Mutations in an antibody Fv against a bacterial phosphatidylethanolamine-binding protein

Target sequence: MTIKSPAFEQNQSIPVLYTCEGDDINPSLVFSDIPENTKSLALIMSDPDAPRGTFTHWLIWNISPELTEIEENEWPEGAEQGLNDGGSLGYMGPCPGQGIHHYHFTLYALSKKLDVNSNIKKEGLEREIETCLIEKAELMGLYRRQN

Starting Fv, numbered sequentially along each chain: VH: EVQLVQSGAEVKKPGASVKVSCKASGYTFTRFAMYWVRQAPGQGLEWIGEIVPVSGETNFNEKFKSRATLTVDTSTSTAYLELSSLRSEDTAVYYCARAGKPTYWGQGTLVTVSS VL: DIQMTQSPSSLSASVGDRVTITCKASQNVDFLLAWFQQKPGKAPKGLIYSISLLLSGVPSRFSGSGSGTDFTLTISSLQPEDFATYYCQQSLYTPFTFGQGTKVEIK

All structures and binding effects described here come from computation, not from experiment.

Variant 1. VH R31G ranks better than the starting design and becomes the reference. In CDR-H1, the arginine rests against target W75 while its backbone hydrogen-bonds to that of target L89. Glycine gives up the W75 contact but keeps the bond, suggesting that the main chain does the useful work and the long side chain costs more than it contributes.

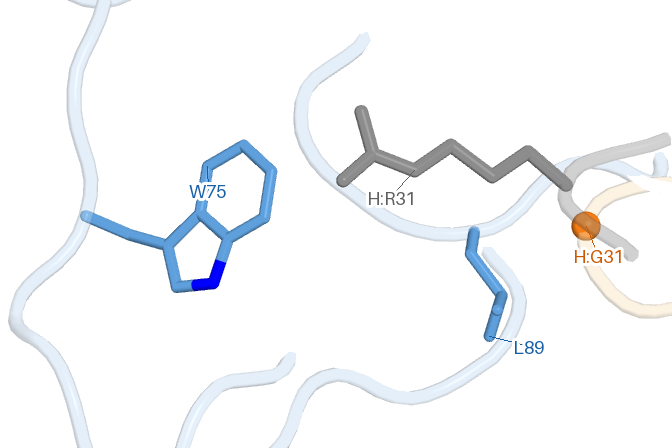
VH R31G beside target W75 and L89, with the old side chain in gray, the new residue in orange and the target in blue. Each close-up shows one of several predicted models, with close polar atoms joined by dashes; only those that persist from model to model count as bonds in the text.

Variant 2. VL I51D ranks far worse than the reference. This CDR-L2 isoleucine lies against target R145. Although aspartate could in principle pair with that arginine, the variant has no reliably predicted binding mode. Nonpolar contact probably matters more here than an opposite charge.

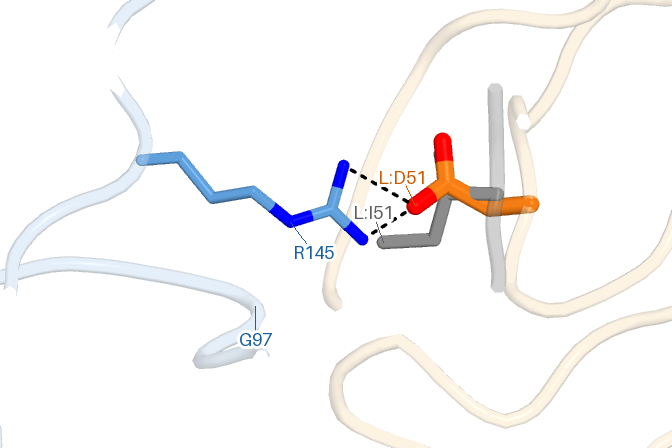
VL I51D with target G97 and R145.

Variant 3. With VL D30F, the modelled interface deteriorates sharply. The CDR-L1 aspartate touches target P51 and hydrogen-bonds to the backbone of target G97, while sitting near the like charge of target D47. Phenylalanine removes that charge, but the Fv can no longer be placed with confidence. The missing hydrogen-bond acceptor, the added bulk or both may be responsible.

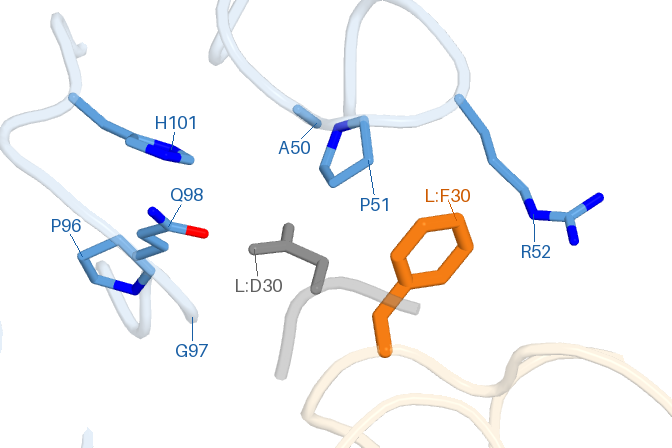
VL D30F among target P51, R52, P96, G97 and H101.

Variant 4. VL F31Y ranks far worse. In the reference, this CDR-L1 ring nestles against target F55, M92 and C95, a patch of aromatic and sulfur-containing side chains. Tyrosine adds only a hydroxyl, yet leaves the predicted complex uncertain. The patch may have neither room nor a partner for a polar group.

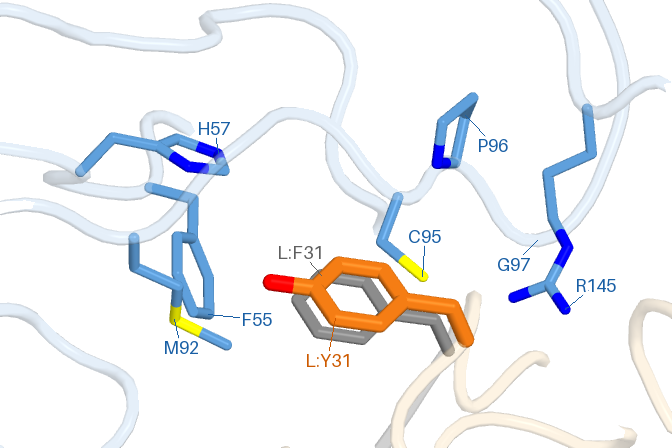
VL F31Y with target F55, H57, M92 and C95.

Variant 5. VL I51L ranks worse, so isoleucine stays. Leucine is equally large and nonpolar, but the prediction is too uncertain to show whether it keeps the contact with target R145. Taken with the aspartate result, this suggests that the position depends on the branched shape of isoleucine as well as its hydrophobicity.

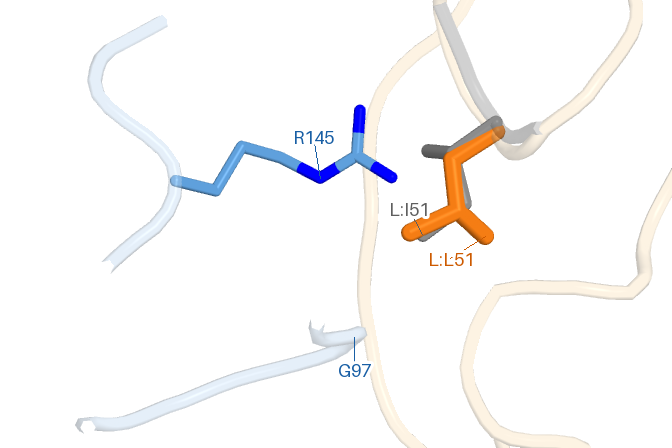
VL I51L beside target G97 and R145.

Variant 6. The modelled interface deteriorates greatly with VL Y93S. The CDR-L3 tyrosine lies against target R52, and aromatic rings make good partners for the flat, charged end of arginine. Serine keeps a hydroxyl but lacks the ring and the reach, which may explain why no dependable arrangement of the complex emerges.

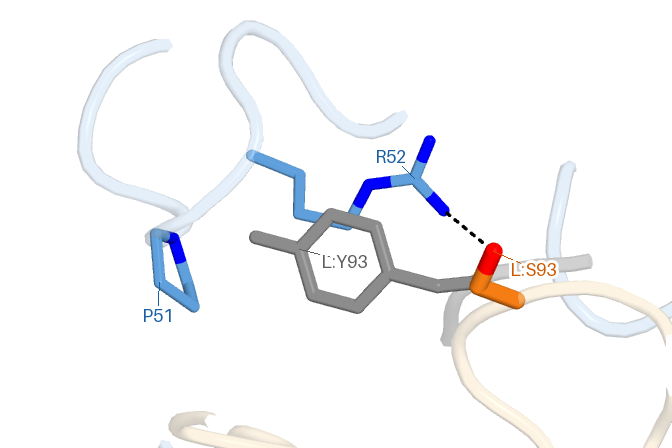
VL Y93S with target P51 and R52.

Variant 7. VH K101R ranks about level with the reference and is not adopted. The CDR-H3 lysine forms a salt bridge with target D24. Arginine preserves it and also contacts target M92, but the extra contact brings no clear advantage.

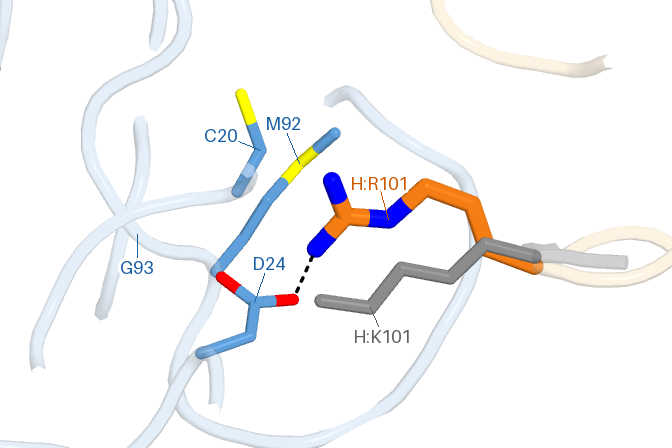
VH K101R near target C20, D24, M92 and G93.

Variant 8. VL L92Q ranks far worse. This CDR-L3 leucine sits against target R52 and F55, and its backbone hydrogen-bonds to the same arginine. Glutamine could still offer that backbone bond, but its complex is not reliably modelled. A polar amide is probably a poor replacement for the hydrocarbon surface beside target F55.

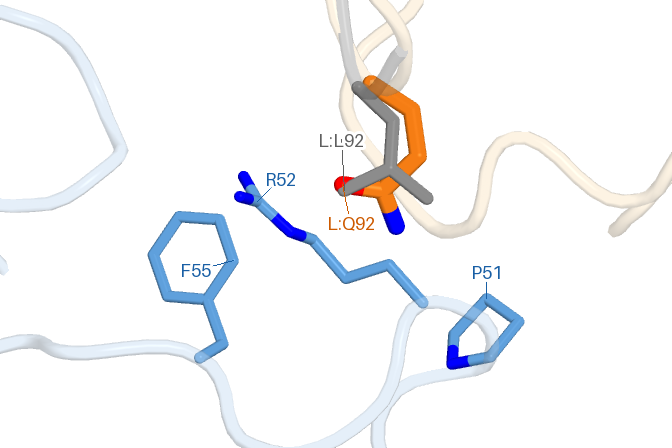
VL L92Q with target P51, R52 and F55.

Variant 9. With VH A99R, the modelled interface improves, and the mutation joins VH R31G in the reference. The CDR-H3 alanine only grazes target G87. Arginine makes fuller contact with it and hydrogen-bonds to the backbone of target D85 and G86. The gain plausibly comes from a long hydrogen-bond donor reaching loop carbonyls that alanine cannot engage.

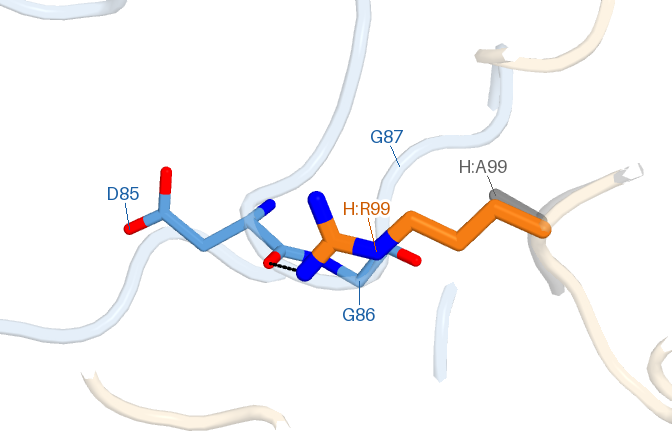
VH A99R beside target D85, G86 and G87.

Variant 10. VL Y93E ranks worse. Glutamate replaces the tyrosine's packing against target R52 with a salt bridge to it. Meanwhile, neighbouring VL L92 loses both its backbone hydrogen bond to target R52 and its contact with target F55. The new charge pair apparently cannot repay these losses.

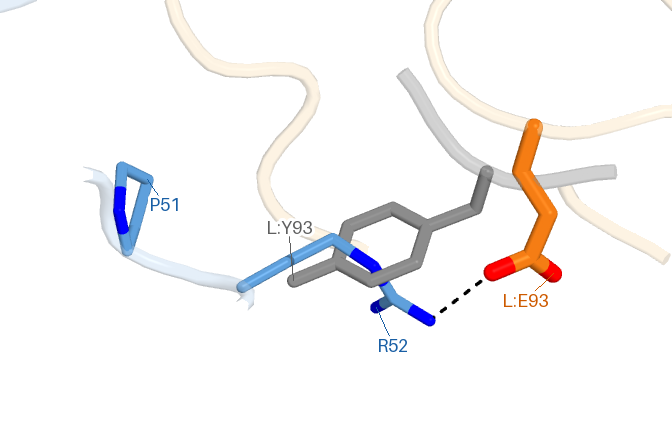
VL Y93E next to target P51 and R52.

Variant 11. VL F31D makes the modelled interface deteriorate severely. It removes the ring that meets target F55, M92 and C95, and the Fv finds no trustworthy placement. Burying a carboxylate there is likely to be costly. As with tyrosine, the result points to a preference for a wholly nonpolar side chain.

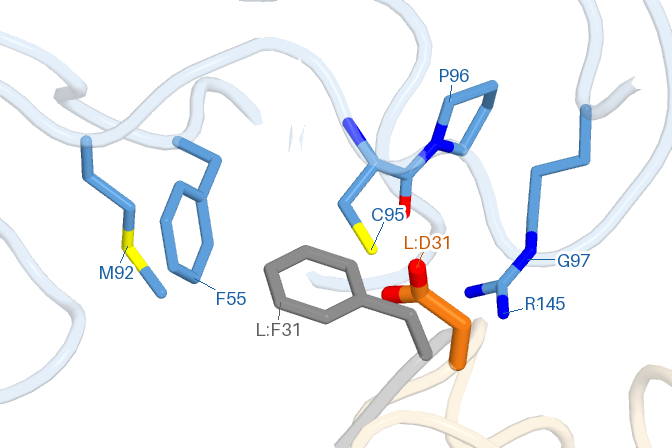
VL F31D, overlaid on the reference pose, with target F55, M92 and C95.

Variant 12. VH K101R, now made in the presence of VH A99R, ranks better and enters the reference. As in variant 7, arginine keeps the salt bridge to target D24 and adds contact with target M92, so these contacts do not explain the different outcome. The backgrounds differ only by VH A99R, which may position CDR-H3 so that the added contact counts.

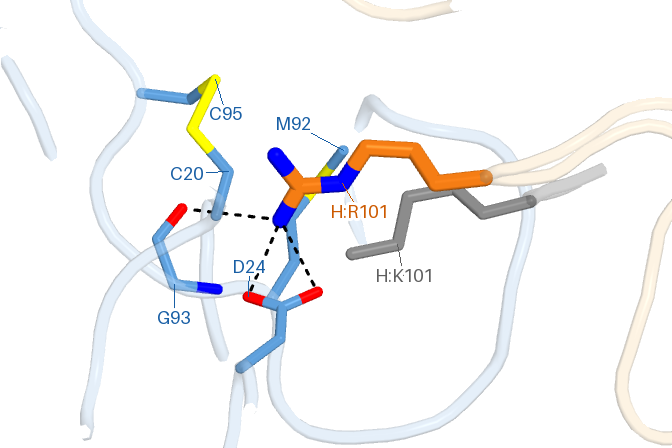
VH K101R with target C20, D24, M92, G93 and C95.

Variant 13. The modelled interface improves with VH P102K, which is carried into the reference. Neither proline nor lysine makes a persistent target contact from this CDR-H3 position, but adjacent VH R101 now also reaches target C20. The benefit seems indirect: removing proline's backbone constraint may let the loop settle more closely.

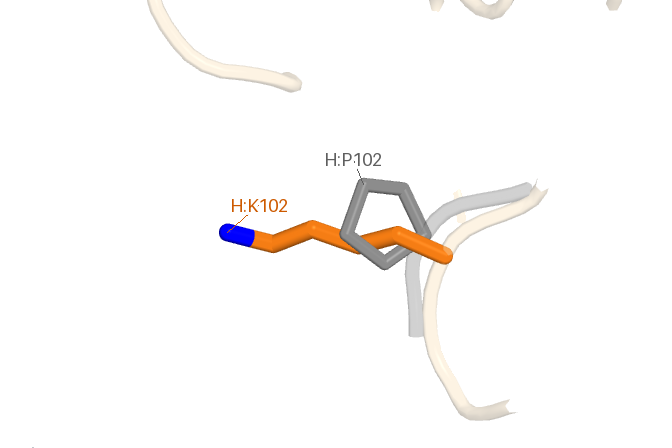
Close-up of VH P102K, with no target residue near enough to draw.

Variant 14. VH M34I leaves the ranking essentially unchanged, and the reference keeps methionine. Neither residue consistently touches the target from this CDR-H1 position, which fits a neutral exchange of hydrophobic side chains.

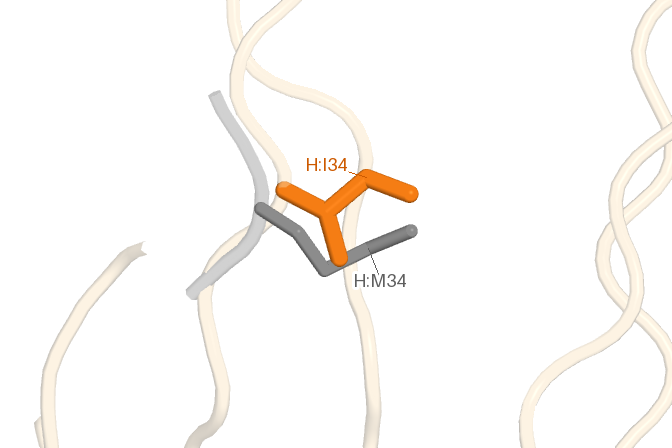
VH M34I, with no target residue close enough to show.

Variant 15. VL L55F ranks about the same as the reference and is not kept. Neither side chain at this CDR-L2 position holds a contact with the target. Elsewhere, VH R101 picks up target C95 and VL I51 picks up target G97, without evident benefit.

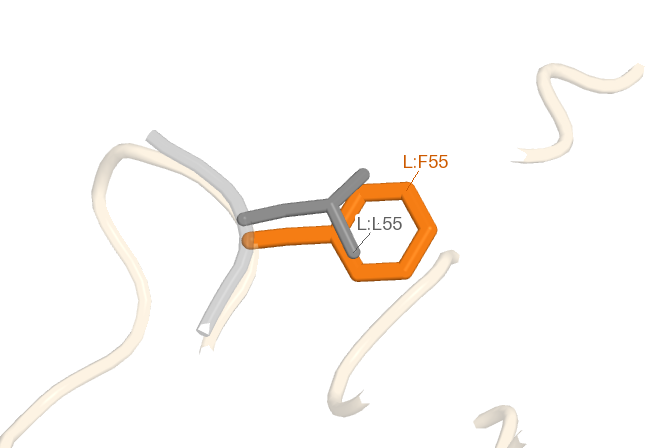
VL L55F, with no target residue within drawing range.

The best design is variant 13, which carries VH R31G/A99R/K101R/P102K with an unchanged VL and ranks far better than the start. Its confidently predicted interface also includes a salt bridge from VH E57 to target K121 and a hydrogen bond from VH R101 to the backbone of target G93.

Final Fv: VH: EVQLVQSGAEVKKPGASVKVSCKASGYTFTGFAMYWVRQAPGQGLEWIGEIVPVSGETNFNEKFKSRATLTVDTSTSTAYLELSSLRSEDTAVYYCARRGRKTYWGQGTLVTVSS VL: DIQMTQSPSSLSASVGDRVTITCKASQNVDFLLAWFQQKPGKAPKGLIYSISLLLSGVPSRFSGSGSGTDFTLTISSLQPEDFATYYCQQSLYTPFTFGQGTKVEIK

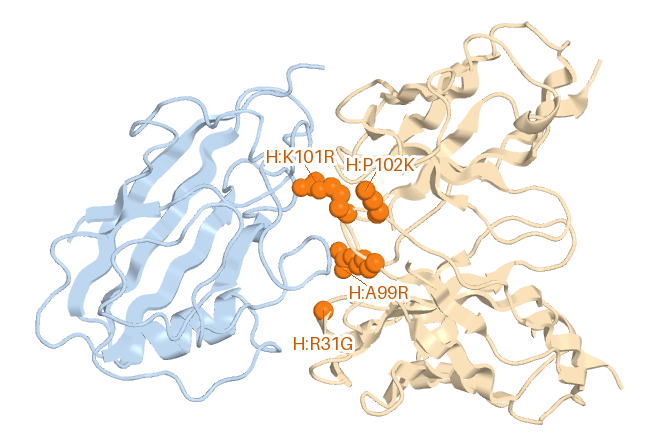
The final complex, with the target in pale blue, the Fv in pale orange and VH R31G/A99R/K101R/P102K as orange spheres.

The predictions favor a VH that engages the main chain of the target loop from D85 to L89. VH G31 and A33 do so through their own backbones, with glycine preferred over arginine at VH 31, while arginine at VH 99 adds side-chain hydrogen bonds. A positive residue at VH 101 pairs with target D24, and arginine outranks lysine there once VH R99 is present. Lysine is preferred to proline at VH 102, possibly for loop freedom.

In VL, the predictions favor keeping the nonpolar and aromatic contacts: F31 on the target's F55, M92 and C95 patch, L92 against target R52 and F55, the Y93 ring on target R52, and I51 against target R145. VL D30 is better left as a small hydrogen-bond acceptor for target G97 than replaced by a bulky ring. The changes to avoid are polar groups at VL 31 and 92, altered branching at VL 51, and loss of the ring at VL 93. Acids at VL 51 or 93 are also disfavored, even though each faces a target arginine.